Researcher: The target is an ATP-cone domain-containing protein from Anaerococcus: MTEKILTLLKEFLKNNNIEDLDIGEIMKSLSVDAIMSMISGNDEYVVKKNGNLEKFNADKLSRSIKNAADMAGMQLNSSDIAIILKDVADKLFHGDKKRLTRTNEVRNIVIDTLANEGFSKIRDAYEAYAQSQN

The starting nanobody, numbered sequentially like the target, is: ELQLVESGGGLVQAGGSLTVSCAASGRTIDDFALGWSRQAPGKERELVAVITDDGFTYYADTVKGRFTISRDNAKNTLYLQMNSLKPEDTAMYYCAATDEDDPDKYYWGQGTQVTVSG

Modeller: All structures and binding changes here are computed predictions, not laboratory measurements.

Researcher: Should I prioritize Y58F when choosing which binders to make?

Modeller: No, predicted binding falls. Tyrosine and phenylalanine at this CDR2 position both rest against target A128, so the contacts don't explain why losing the hydroxyl matters.

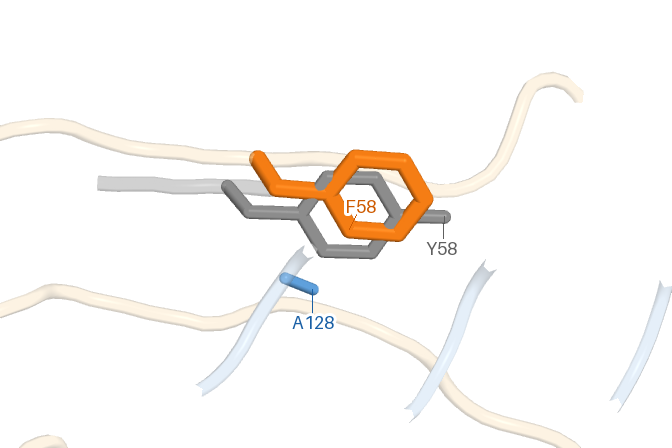
Y58F beside target A128, with the old side chain gray, the new one orange and target residues blue. Dashes in these pictures mark polar contacts in a single prediction; some don't hold up in repeat predictions, and the text doesn't count them.

Researcher: Would the T52I mutant be preferred over the parent sequence?

Modeller: No, the parent is predicted to bind far better. Its CDR2 threonine lies against target Q131, while the mutant has no reliable placement. A larger, nonpolar side chain may fit poorly beside that polar residue.

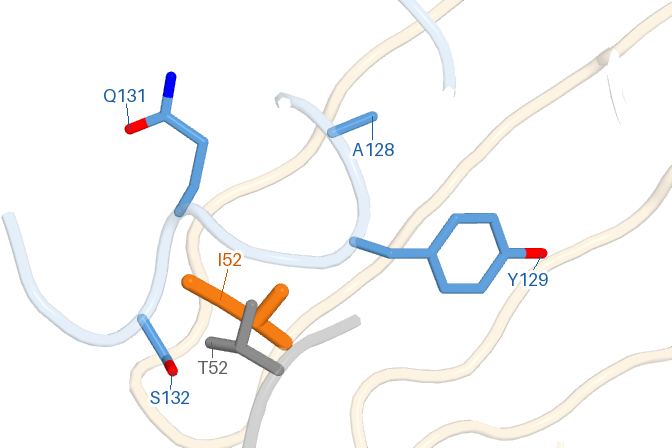
T52I with target A128, Y129, Q131 and S132.

Researcher: Does P103L hurt binding?

Modeller: No, it is predicted to help, and it joins the parent sequence. The CDR3 proline touches target S64. Leucine instead reaches target Y126 and A130, keeping the backbone hydrogen bond to target N67. Covering that nonpolar patch probably helps, as may a new salt bridge from binder D102 to target K48.

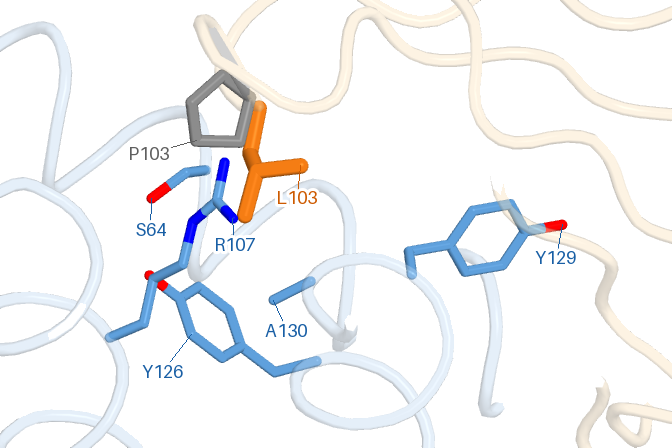
P103L with target S64, R107, Y126, Y129 and A130.

Researcher: Should D101Y be a priority?

Modeller: No, modelled binding drops. The CDR3 aspartate hydrogen-bonds with target K48 and the K49 backbone, whereas tyrosine only leans on K49. Binder E100 also loses its backbone bond to target R107. The bulky ring may displace the loop, outweighing contacts gained elsewhere.

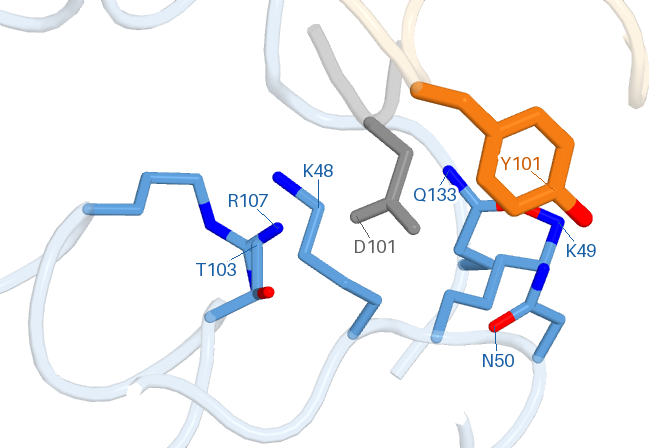
D101Y with target K48, K49 and R107.

Researcher: Would D53S engage the target better than the parent sequence?

Modeller: Yes, it is predicted to bind better and is carried forward. This CDR2 position trades a salt bridge with target K49 for a hydrogen bond to target N134. Binder G35 gains a backbone bond to target Y129, and binder L103 reaches target R107, suggesting that the small, neutral serine lets the interface settle more closely.

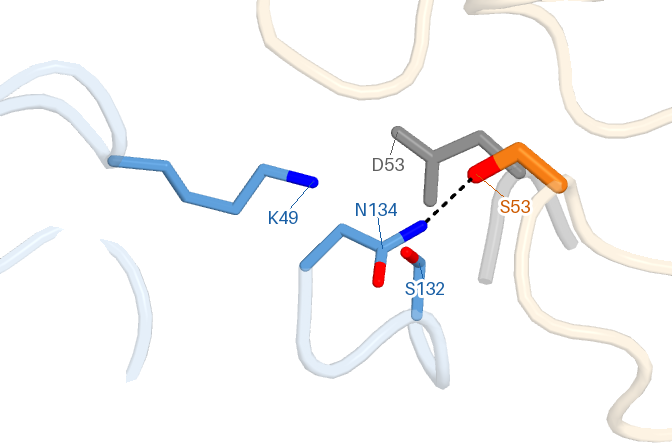
D53S with target K49, S132 and N134.

Researcher: Does D104G weaken binding?

Modeller: No, predicted binding is essentially unchanged, so the parent keeps D104. This CDR3 aspartate contacts target K60 and N67 and forms a salt bridge with target R63. Glycine only grazes target R63 and S64. New contacts, including binder T98 with target N67, may compensate.

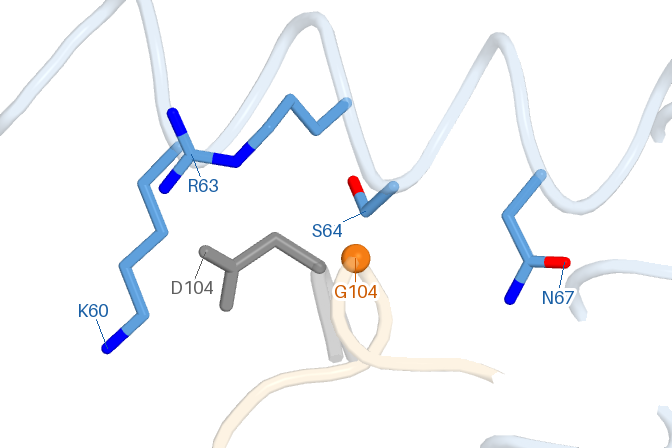
D104G with target K60, R63, S64 and N67.

Researcher: Is there reason to prioritize D101N?

Modeller: No particular reason; computed binding is about the same, and D101 stays. Asparagine loses the backbone bond to target K48 and scarcely meets target K49. That suggests neither the bond nor the charge is essential, and that tyrosine's problem here is size.

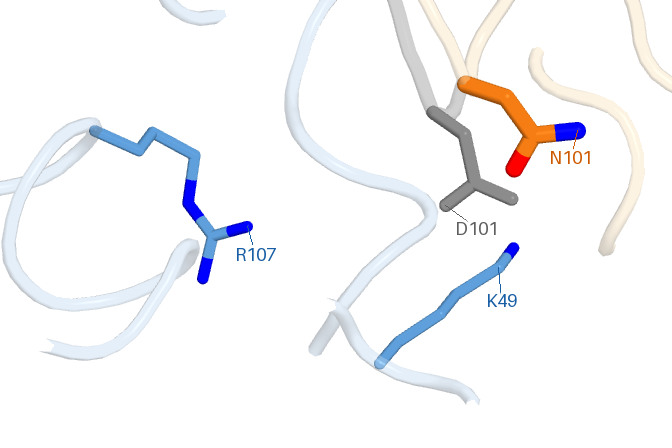
D101N with target K49 and R107.

Researcher: Would the V50M mutant be preferred over the parent?

Modeller: No, the parent is expected to bind far better. Its CDR2 valine sits against A128 and Y129 on a target helix. Methionine yields no dependable bound arrangement, perhaps because it is too long for that space.

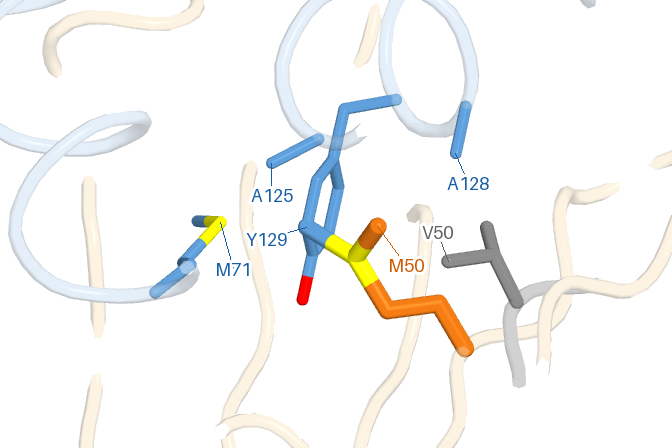
V50M with target M71, A125, A128 and Y129.

Researcher: Does the L103D substitution hurt?

Modeller: Yes, it lowers predicted binding. Aspartate hydrogen-bonds to target S64 but gives up leucine's packing against target R107, Y126 and A130. The salt bridge from binder R45 to target D70 also disappears. Like proline, aspartate misses the nonpolar patch, which seems more valuable than contact with S64.

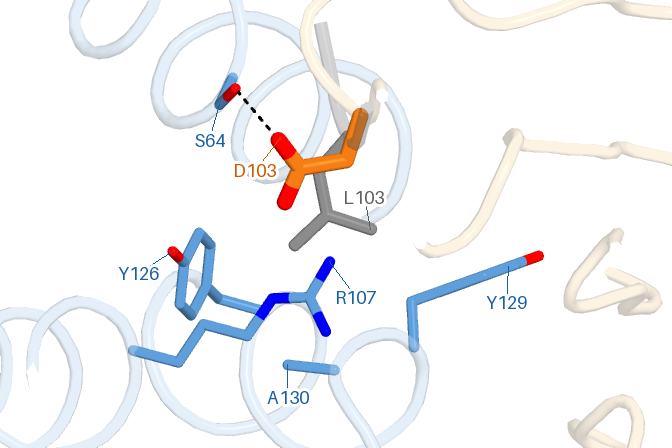
L103D with target S64, R107, Y126, Y129 and A130.

Researcher: Should I put E100D high on my list?

Modeller: There is no particular reason to; predicted binding holds level, and E100 stays. The CDR3 glutamate hydrogen-bonds to target S132 and, through its backbone, target R107. The shorter aspartate forms a salt bridge with target K49 instead. Along with shifts elsewhere, this appears to be an even trade.

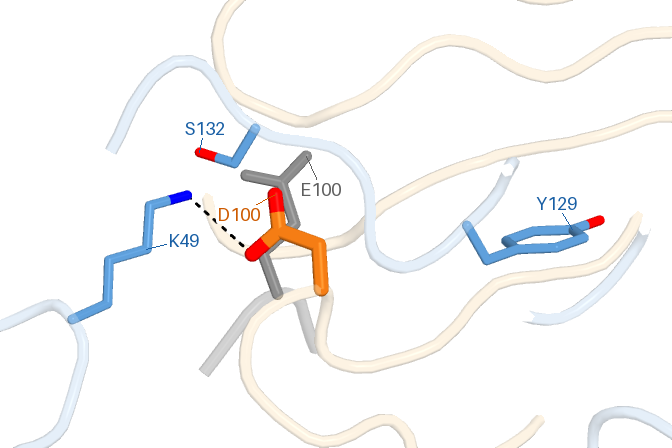
E100D with target K49, Y129 and S132.

Researcher: Would you choose A33D over the parent sequence?

Modeller: No, the parent binds better in the prediction. Its CDR1 alanine rests on target Y129, which aspartate hardly reaches, and binder S53 and E100 lose hydrogen bonds to target N134 and S132, respectively. A carboxylate probably suits the aromatic neighbour less well than a methyl group does.

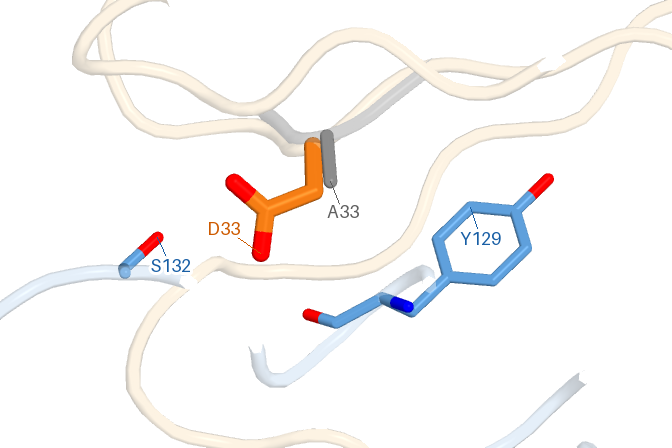
A33D with target Y129 and S132.

Researcher: Does V50I harm binding?

Modeller: Yes, predicted binding falls sharply. Isoleucine still touches target A128 and Y129, but binder G35, T52 and S53 lose contacts with target Y129, S132 and N134, respectively. Even one extra carbon may push this face away from the target.

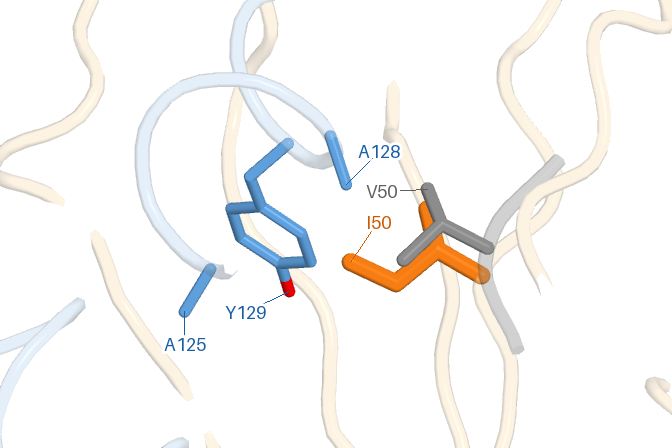
V50I with target A125, A128 and Y129.

Researcher: Should I prioritize V50K?

Modeller: No, expected binding is far weaker. Valine's fit against target A128 and Y129 gives way to an uncertain placement. Burying lysine's charge could be costly, but excess size is the explanation that also fits methionine and isoleucine.

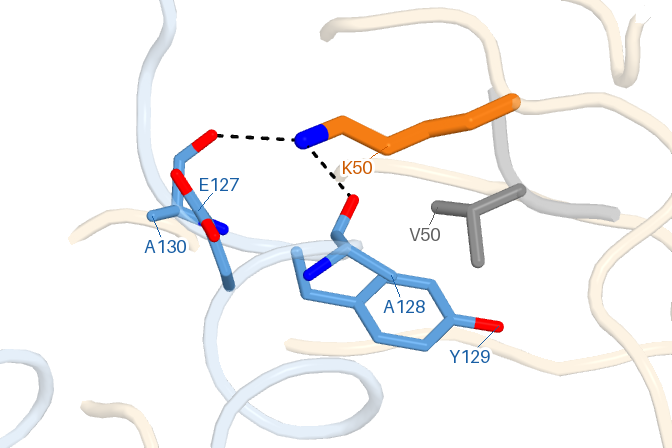
V50K with target E127, A128, Y129 and A130.

Researcher: Would the G35D mutant be preferred for engaging the target?

Modeller: No, the parent is predicted to bind much better. Its CDR1 glycine makes a backbone hydrogen bond to target Y129, while the mutant cannot be positioned with confidence. There may be no room for a charged side chain so close to that ring.

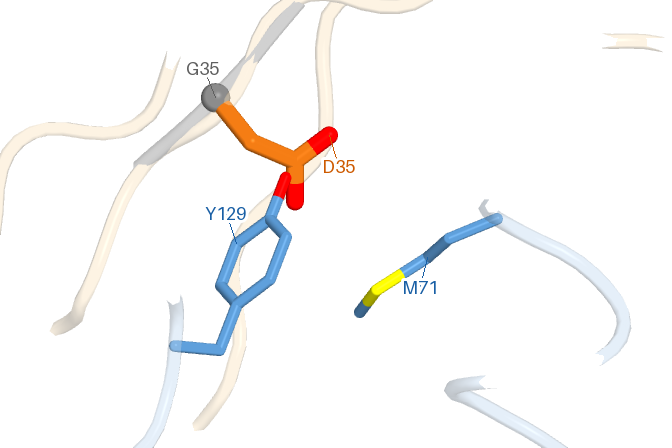
G35D laid onto the parent's pose, with target M71 and Y129.

Researcher: Does Y106A hurt binding?

Modeller: No, modelled binding improves, and the substitution enters the parent sequence. The CDR3 tyrosine touches target N67 and M71, while alanine keeps only N67. Contacts are lost elsewhere too, including the salt bridge from binder R45 to target D70, so the contacts don't explain the gain. Relief of crowding is one possibility.

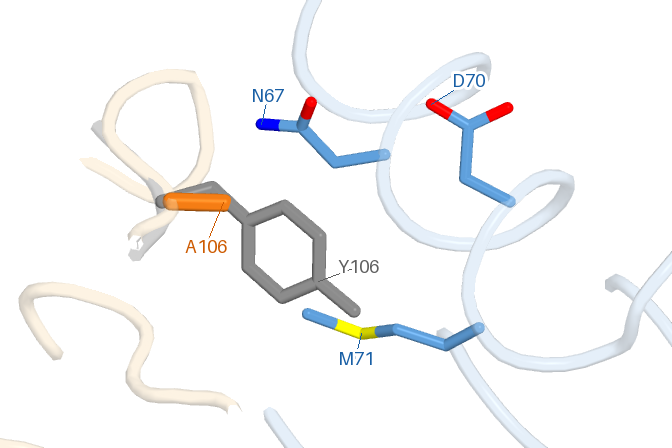
Y106A with target N67, D70 and M71.

Researcher: Is G35V worth prioritizing?

Modeller: No, predicted binding drops steeply. Valine meets target M71 but loses the backbone bond to target Y129, and binder T52 comes away from target Q131 and S132. Since charged and nonpolar replacements both fare badly, the likely issue is space.

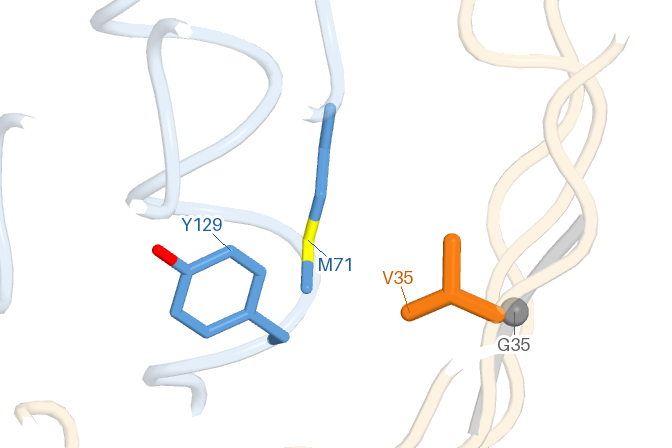
G35V with target M71 and Y129.

Researcher: Which design ranks best overall?

Modeller: The one carrying D53S, P103L and Y106A, which is predicted to bind far better than the start and has a confidently modelled interface: ELQLVESGGGLVQAGGSLTVSCAASGRTIDDFALGWSRQAPGKERELVAVITSDGFTYYADTVKGRFTISRDNAKNTLYLQMNSLKPEDTAMYYCAATDEDDLDKAYWGQGTQVTVSG

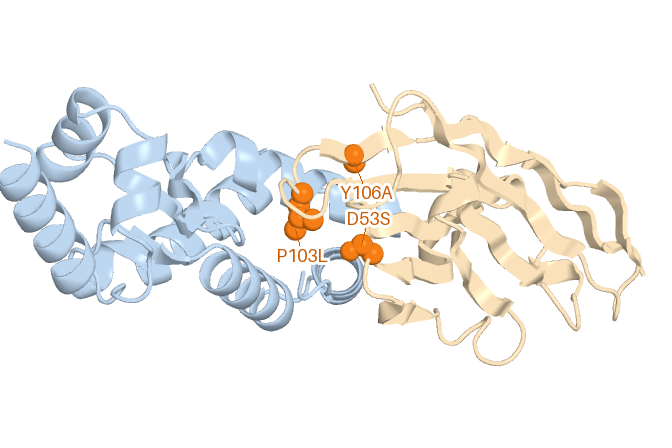
The whole final complex, with the target pale blue, the binder pale orange and the side chains changed by D53S, P103L and Y106A as orange spheres.

Researcher: What does this target want from a binder?

Modeller: The predictions favor a close fit against the target helix bearing A128 and Y129, made by compact binder residues A33, G35, V50 and T52, with tyrosine preferred to phenylalanine at 58. They also favor a hydrophobic leucine at binder 103 to reach target Y126 and A130, a small polar serine at 53 beside the target's S132 and N134 loop, and alanine over tyrosine at 106.

The acidic CDR3 residues face target K48, K60 and R63, but the charges at binder 101 and 104 each appear dispensable, and either acid serves at 100. The predictions weigh most heavily against enlarging binder 35, 50 or 52, and also against aspartate at 33 or 103 and a bulky ring at 101.